Mutating a minibinder against an Actinoplanes Tim44-like protein

The target is a Tim44-like domain-containing protein from Actinoplanes.

Target sequence: MLVSLYDDATEIKRTDPNIVLVEFLGAYLTDRDDQEAELYSCKAGVEFSQLREFRDEVKRVEVNYSVGIVVAWKNLSIQVLGNRATARVDIVRTISGGGEETFDPWKFEMSDEDGWRVCSADPA

Starting binder sequence: NKEKLIRQLTVKLIRPIMKIVGRKIRKKYRETGDYDKLSEELKKVFQILDKILNKIARKIINKILD

A model of the two together, with the target as the first chain:
Amino acid sequence: MLVSLYDDATEIKRTDPNIVLVEFLGAYLTDRDDQEAELYSCKAGVEFSQLREFRDEVKRVEVNYSVGIVVAWKNLSIQVLGNRATARVDIVRTISGGGEETFDPWKFEMSDEDGWRVCSADPA
Amino acid sequence: NKEKLIRQLTVKLIRPIMKIVGRKIRKKYRETGDYDKLSEELKKVFQILDKILNKIARKIINKILD
């Protein structure tokens, strides 16, 4: 009841795995907001250690080279089988000063357990 | 050096604005599903903010170091 009211008030919708993955990517990588990202994550058995290292590396590059990096994505593709889905997406890092983009393919595993959620992320 | 300080301040100014704008952009494209346009818009906004806030950061650092 209380969680459902929170979800309605914040417009959290987990019926479309594309929307859930985009919200997760935005929260986790673009905003670096762990609390918001957890709203779109599986409740148990999550495996984000490699994605966390990717995010930490972005932070380290920003500090070491005094640059800003925005993280975005392209070419999102999701295959759904029953209550599981596999997503492939290219994560794009863009460095401040209008310069270099880097392109990293990733694979996400998702589960529909009372709404779609992101369970794991691995380099593809 | 002075250019490094300017760049560091620029990034610190950009980050909170990008968080607010990024949430609005995601909400805008959530219903359309046009995720490539969403990503491109994030990059465009970042680039615009970088240009504007670098100029502001430069003025601030110059005043402090004069």

All structures and outcomes here are computed predictions about the interface, not measurements.

Mutant 1. Asp36 to Tyr changes a residue in the binder's second helix that hydrogen-bonds to the backbone of target Asn75. Per the model, this probably impairs recognition of the target. The tyrosine only grazes target Lys74, and the hydrogen bond is gone, suggesting that a bulky ring cannot replace the short polar group. The starting design remains the incumbent, the best design so far and the basis for the next mutant.

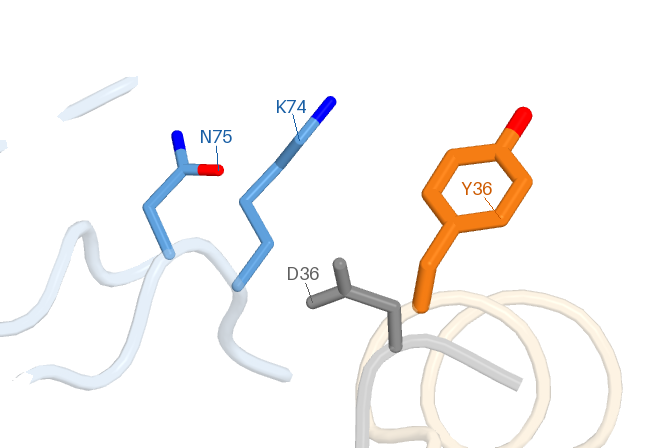
Asp36 to Tyr, with the old side chain gray, the new one orange, and target Lys74 and Asn75 blue. Throughout, dashed lines are the polar contacts of just the one model drawn; only those that persist from model to model count as bonds in the text.

Mutant 2. Val11 to Ile, in the first helix, comes with Tyr35 to Phe, in the second. Val11 brushes target Val67 and Gly68, while Tyr35 rests against target Asn18, Val22 and Leu76. The pair is predicted to boost affinity. Ile11 now sits firmly against the same two loop residues, and Phe35 exchanges target Leu76 for Ile19. An extra carbon and one less hydroxyl plausibly suit these largely nonpolar patches, though neither mutation can be credited alone. Both are carried forward.

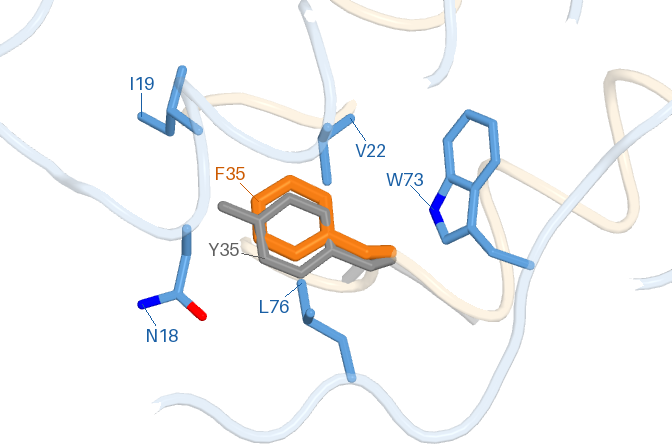
Tyr35 to Phe among target Asn18, Ile19, Val22, Trp73 and Leu76.

Mutant 3. Gly22 to Ser adds a side chain at a first-helix position with no steady target contact. With this mutation, the modelled complex seems more tightly bound. Ser22 hydrogen-bonds to target Asp31, and the backbone of binder Phe35 gains a hydrogen bond to target Trp73. The small hydroxyl probably helps by giving the carboxylate another partner without crowding it. Ser22 joins the incumbent.

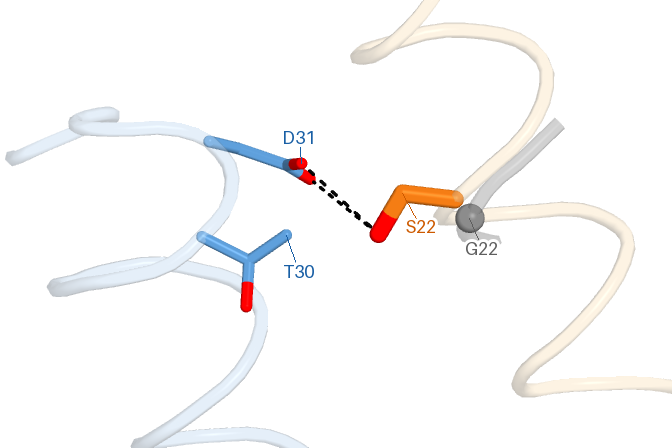
Gly22 to Ser beside target Thr30 and Asp31.

Mutant 4. Leu38 to Lys alters a second-helix residue lying against target Trp73. Following this mutation, the complex is predicted to be far less stable. Lysine only skims target Val22 and Trp73, and binder Gln47 loses its contacts with target Ile95 and Ser96. The likely problem is a charge in nonpolar surroundings, where it gives up water without finding a partner. Leu38 stays.

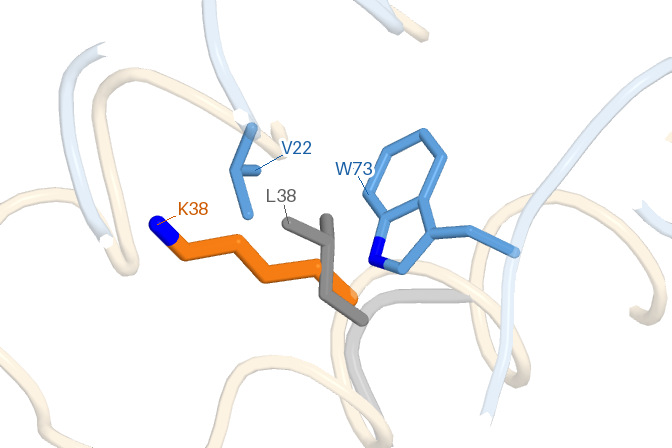
Leu38 to Lys near target Val22 and Trp73.

Mutant 5. Arg15 to Ile replaces a first-helix residue that forms a salt bridge with target Glu62 and a hydrogen bond to the backbone of target Ile69, while lying near the like charge of target Arg32. The computed verdict is strongly detrimental. The model cannot place this binder reliably, so there are no new contacts to interpret. Arginine's long polar reach apparently outweighs any repulsion, and the incumbent keeps it.

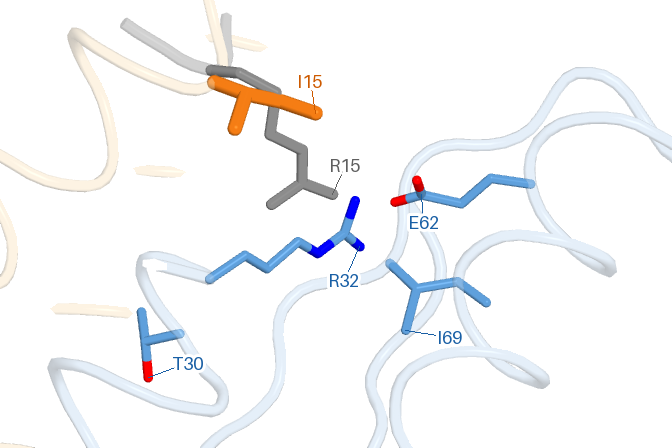
Arg15 to Ile, laid onto the earlier design's pose, with target Thr30, Arg32, Glu62 and Ile69.

Mutant 6. Asp36 to Tyr is tried on the present incumbent, where the aspartate both touches target Lys74 and bonds to the backbone of target Asn75. In short, much worse binding is predicted. Tyr36 finds no steady partner, and binder Phe35 and Gln47 lose hydrogen bonds to the target. Seeing a penalty in two backgrounds strengthens the inference that tyrosine fits poorly here. The mutation is dropped.

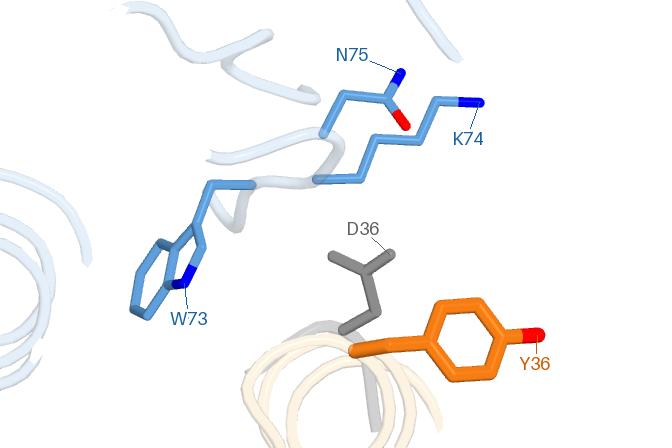
Asp36 to Tyr beside target Trp73, Lys74 and Asn75.

Mutant 7. Arg30 to Trp changes a residue late in the first helix that leans on target Ile19. Per the model, this probably leaves recognition intact. Tryptophan spreads across target Glu11, Lys13, Ile19 and Glu23, hydrogen-bonding to the last. Touching more residues need not improve a design, perhaps because here a large ring gains little from mostly charged neighbors. The incumbent is unchanged.

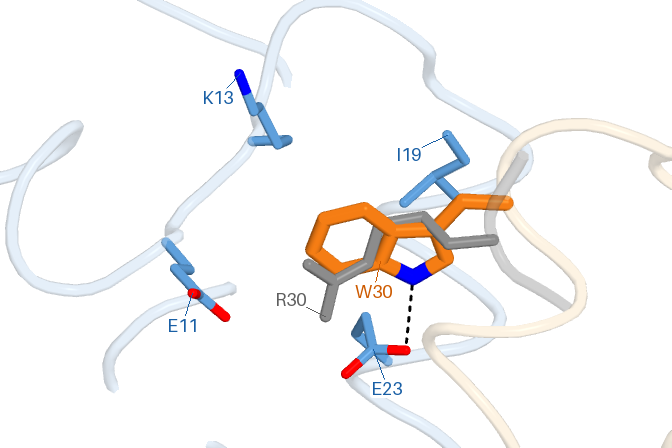
Arg30 to Trp with target Glu11, Lys13, Ile19 and Glu23.

Mutant 8. Phe46 to Tyr adds a hydroxyl to a second-helix ring that covers target Gly68, Ile69, Val70 and Ser96. The mutation is expected to spare affinity. Tyrosine keeps only Val70 and Ser96, and binder Gln47 loses its hold on target Ile95 through Gly97. Meanwhile, binder Arg15 bonds to the backbone of target Thr30, and binder Arg30 reaches target Ile12. These shifts may cancel out. Phe46 is retained.

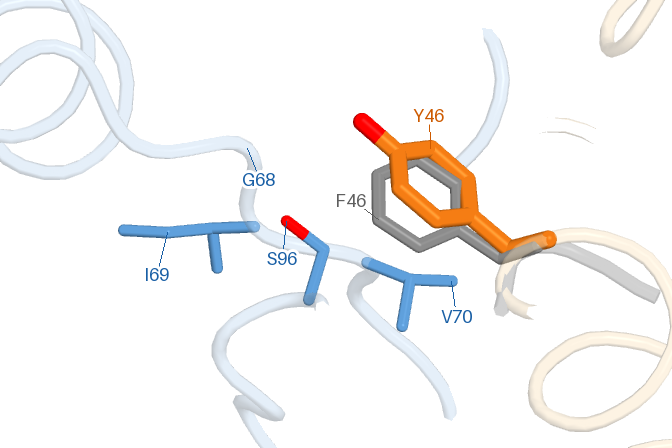
Phe46 to Tyr with target Gly68, Ile69, Val70 and Ser96.

Mutant 9. Phe35 to Ser and Ser39 to Thr lie a turn apart on the second helix. Phe35 contacts target Asn18, Ile19 and Val22, while Ser39 touches target Trp73 and bonds to its backbone. With both mutations, the modelled complex seems about as tightly bound. Ser35 makes only glancing contacts, but Thr39 keeps the hydrogen bond and lies along target Ala72, Trp73 and Lys74. Binder Glu40 also gains a salt bridge to that lysine. These gains may offset the missing ring. Neither mutation is kept.

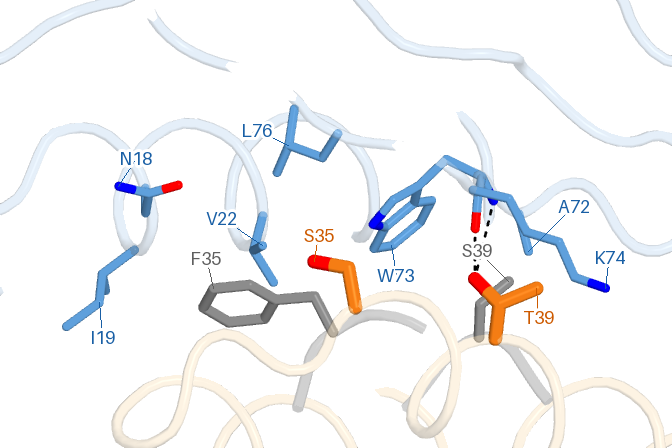
Phe35 to Ser and Ser39 to Thr, with target residues including Ile19, Val22, Ala72, Trp73 and Lys74.

Mutant 10. Arg26 to Val and Phe46 to Asn alter one residue in each helix. Arg26 forms salt bridges with target Glu23, Asp31 and Glu36, and Phe46 covers the patch around target Val70. Following these mutations, the predicted complex is far less stable. No dependable binding arrangement emerges. Valine cannot pair with acids and asparagine offers little nonpolar surface, so either or both could be responsible. The incumbent stands.

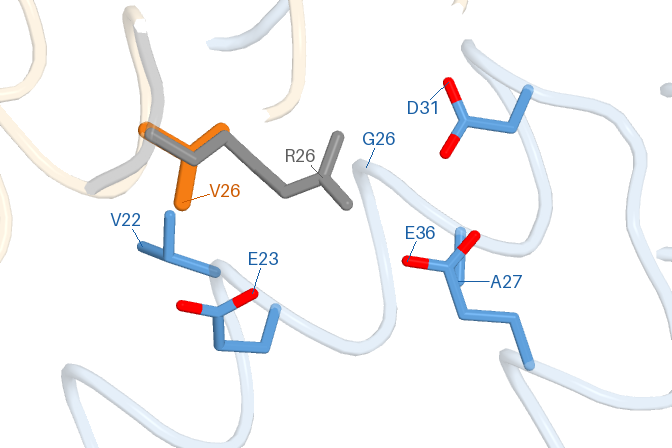
Arg26 to Val with target residues including Glu23, Gly26, Asp31 and Glu36.

Mutant 11. Phe35 to Leu is paired with Glu40 to Trp in the second helix. Phe35 sits on target Asn18, Ile19 and Val22, whereas Glu40 has no steady partner. The model judges the pair inconsequential. Leu35 shifts to target Trp73, Lys74 and Leu76, and Trp40 makes no lasting contact. Leucine may recover on this neighboring surface what it gives up on the target helix. Neither mutation is adopted.

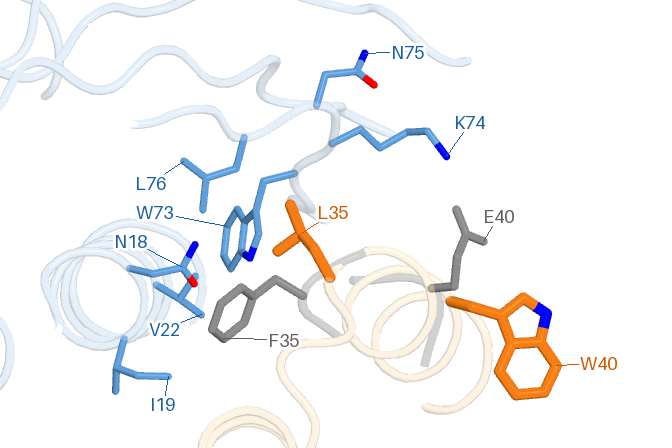
Phe35 to Leu and Glu40 to Trp, with target Asn18, Ile19, Val22 and Trp73 through Leu76.

Mutant 12. Lys19 to His accompanies Phe35 to Ile. Lys19, in the first helix, touches target Asp31 and forms a salt bridge with target Asp33, while Phe35 occupies its patch around target Ile19. The short version is that the model expects much worse binding. His19 reduces the salt bridge to a hydrogen bond, and Ile35 contacts target Val22, Trp73 and Leu76. A mostly neutral histidine may serve the acidic loop poorly, and isoleucine may fit less well than the ring, but the effects cannot be separated. Both are discarded.

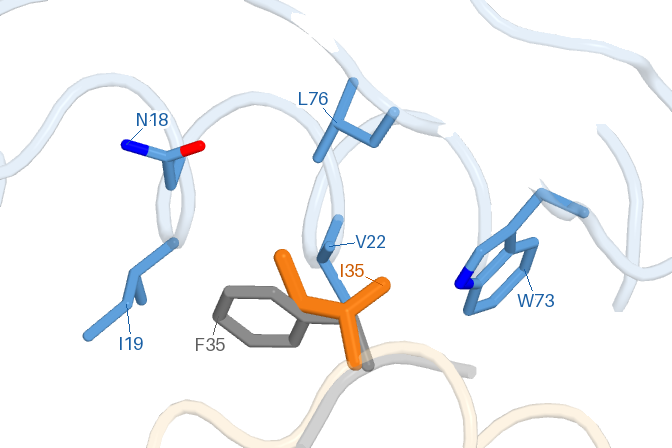
Phe35 to Ile among target Asn18, Ile19, Val22, Trp73 and Leu76.

Mutant 13. Lys43 to Arg changes a second-helix residue that forms a salt bridge with target Glu101. Per the model, this probably enhances recognition. Arginine preserves the bridge and also settles against target Ala72 and Val92. Its longer side chain and flat tip seem to cover the target's strands while still reaching the acid. This mutant becomes the incumbent.

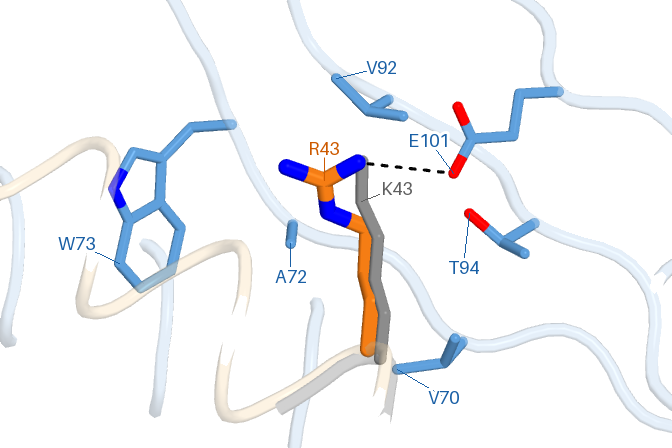
Lys43 to Arg with target residues including Ala72, Val92, Thr94 and Glu101.

Mutant 14. Phe35 to Val, on its own, replaces the ring that meets target Asn18, Ile19 and Val22. The mutation is predicted to compromise affinity. Valine contacts target Val22 and Leu76 but misses Asn18 and Ile19, and binder Asp36 loses target Lys74 and Asn75. Shorter reach is a plausible cause. The still smaller serine is tolerated in mutant 9, but there Thr39 may compensate. Phe35 stays.

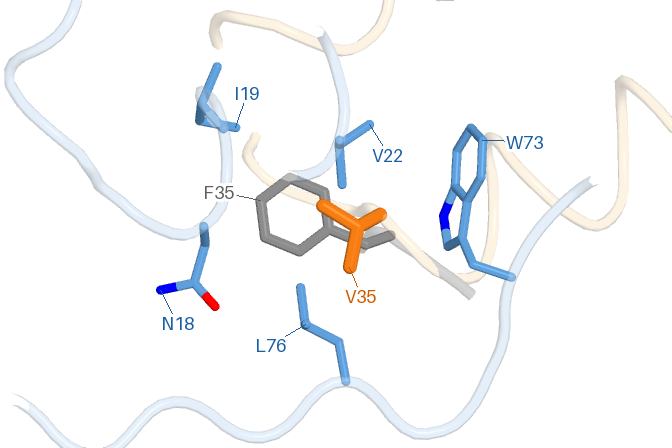
Phe35 to Val among target Asn18, Ile19, Val22, Trp73 and Leu76.

Mutant 15. Lys4 to Asn, Arg26 to Lys and Lys27 to Leu all fall in the first helix. Lys4 grazes target Ser66, Arg26 bridges target Glu23, Asp31 and Glu36, and Lys27 pairs with target Glu11. With these mutations, the modelled complex seems far more loosely bound. Asn4 remains marginal, Lys26 holds only Glu23, and Leu27 has no steady contact. Lost salt bridges are the likely cost, since lysine's single amino group cannot span acids as arginine's forked tip can, though no one mutation is isolated. None is kept.

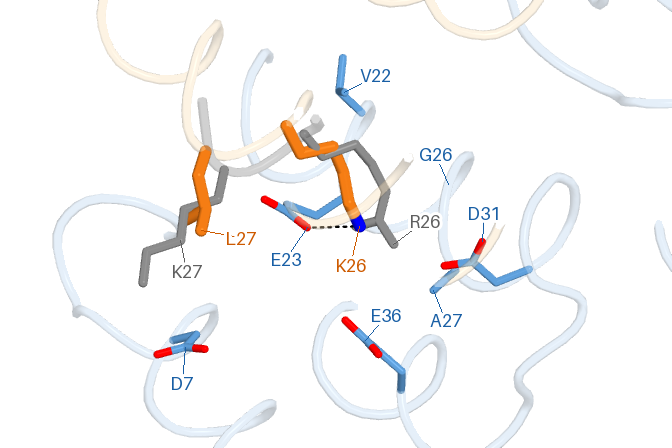
Arg26 to Lys and Lys27 to Leu, with target residues including Asp7, Glu23, Asp31 and Glu36.

Mutant 16. Leu42 to Gln changes another second-helix residue resting on target Trp73. Following this mutation, the complex is computed to be much less stable. Glutamine only brushes target Thr30, Val71 and Trp73, and binder Arg43 trades target Ala72 for Thr94. A polar amide without a hydrogen-bond partner probably makes a poor substitute for leucine against the ring. Leu42 remains.

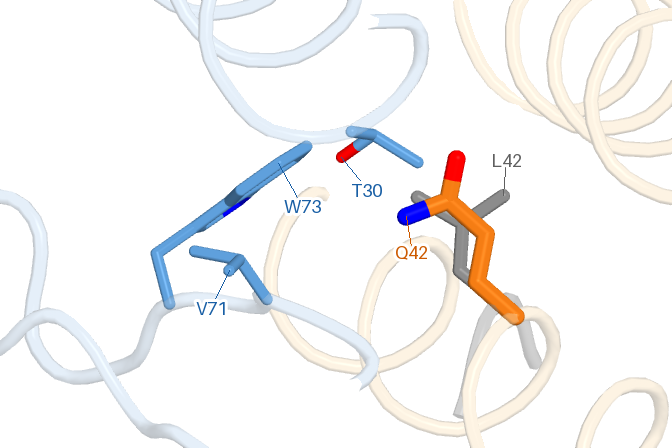
Leu42 to Gln near target Thr30, Val71 and Trp73.

Mutant 17. Leu38 to Ala, Asp50 to His and Asn54 to Tyr run along the second helix. Leu38 contacts target Trp73, Asp50 contacts target Ser96, and Asn54 has no steady partner. In brief, better binding is predicted. His50 adds a hydrogen bond to Ser96, Ala38 scarcely reaches Trp73, and Tyr54 stays unengaged. Binder Arg26 also gains packing against target Val22 and Glu23. The new bond or the room left by alanine may help, but credit belongs to the set. All three enter the incumbent.

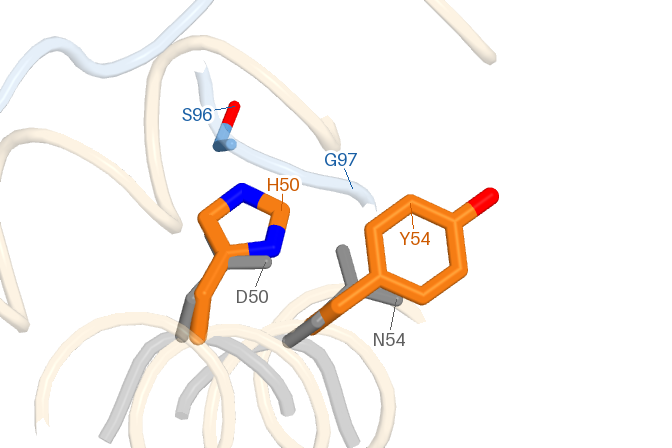
Asp50 to His and Asn54 to Tyr, with target Ser96 and Gly97.

Mutant 18. Ala38 to Phe enlarges a side chain that now only skims target Trp73. The predicted effect is strongly detrimental. The ring does contact target Ala72 and Trp73, but binder Arg26 loses Trp73, and binder Phe35 loses both target Ile19 and its backbone bond to Trp73. The added bulk probably displaces its neighbors. Ala38 is retained.

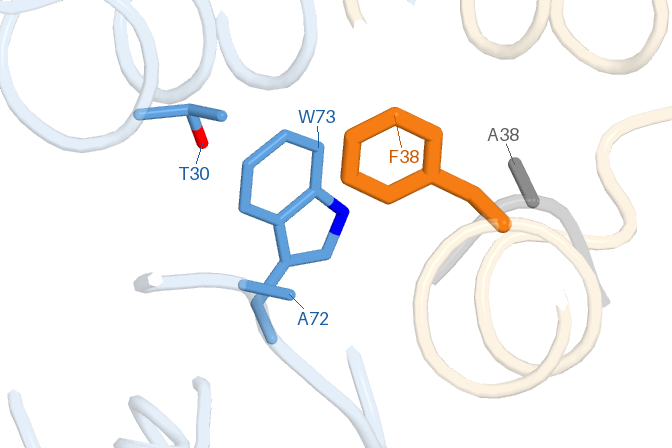
Ala38 to Phe near target Thr30, Ala72 and Trp73.

Mutant 19. Arg30 to Gln changes a first-helix residue that now both touches target Ile19 and forms a salt bridge with target Glu23. Per the model, recognition probably stays intact. Glutamine keeps the Ile19 contact and hydrogen-bonds to Glu23. Together with the tryptophan result, this suggests that position 30 does not need a charge. The incumbent is unchanged.

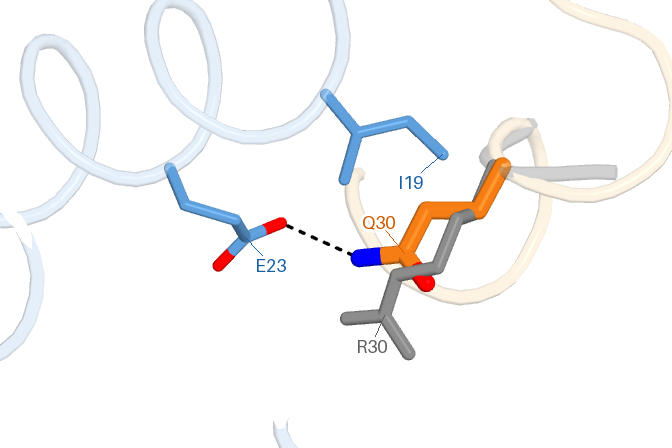
Arg30 to Gln beside target Ile19 and Glu23.

The best design overall is mutant 17, which has a confidently modelled interface and is predicted to bind far better than the start. It carries Val11 to Ile, Gly22 to Ser, Tyr35 to Phe, Leu38 to Ala, Lys43 to Arg, Asp50 to His and Asn54 to Tyr.

Final binder sequence: NKEKLIRQLTIKLIRPIMKIVSRKIRKKYRETGDFDKASEELRKVFQILHKILYKIARKIINKILD

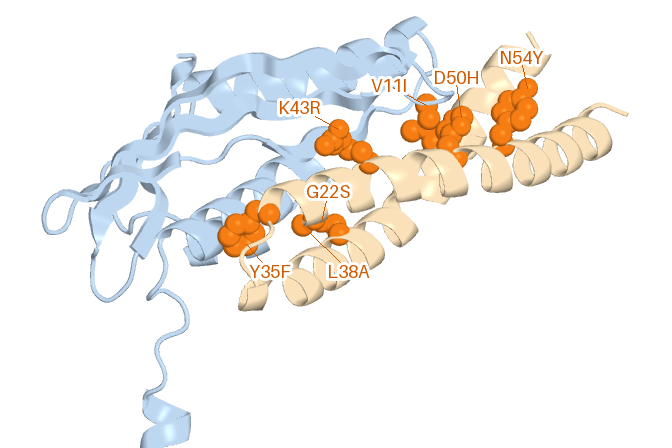
The final complex, with the target pale blue, the binder pale orange, and side chains that differ from the start as orange spheres.

On the binder's first helix, the predictions favor positive and polar groups facing the target's acids. Binder Arg15 reaches target Glu62, binder Lys19 meets target Asp33, and binder Arg26 spans target Glu23, Asp31 and Glu36, with a small hydrogen-bond donor at position 22 also serving Asp31. Single mutations support Arg15 and Ser22, whereas the case for Lys19, Arg26 and the nonpolar Ile11 rests on combined changes. Position 30 is permissive.

On the second helix, the predictions favor nonpolar side chains of suitable size: Phe35 against target Ile19 and Val22, Leu42 against target Trp73, and probably an aromatic ring at 46 over target Val70. Binder position 38 accommodates alanine or leucine. Around these, binder Asp36, Ser39 and Gln47 hydrogen-bond to the target's backbone, binder His50 bonds to target Ser96, and binder Arg43 combines packing with a salt bridge to target Glu101.

The predictions argue against tyrosine at binder position 36, lysine or phenylalanine at 38, glutamine at 42, a lone change to valine at 35, and stripping the first helix of its central salt bridges. They favor added contact chiefly when it leaves the main neighboring interactions in place.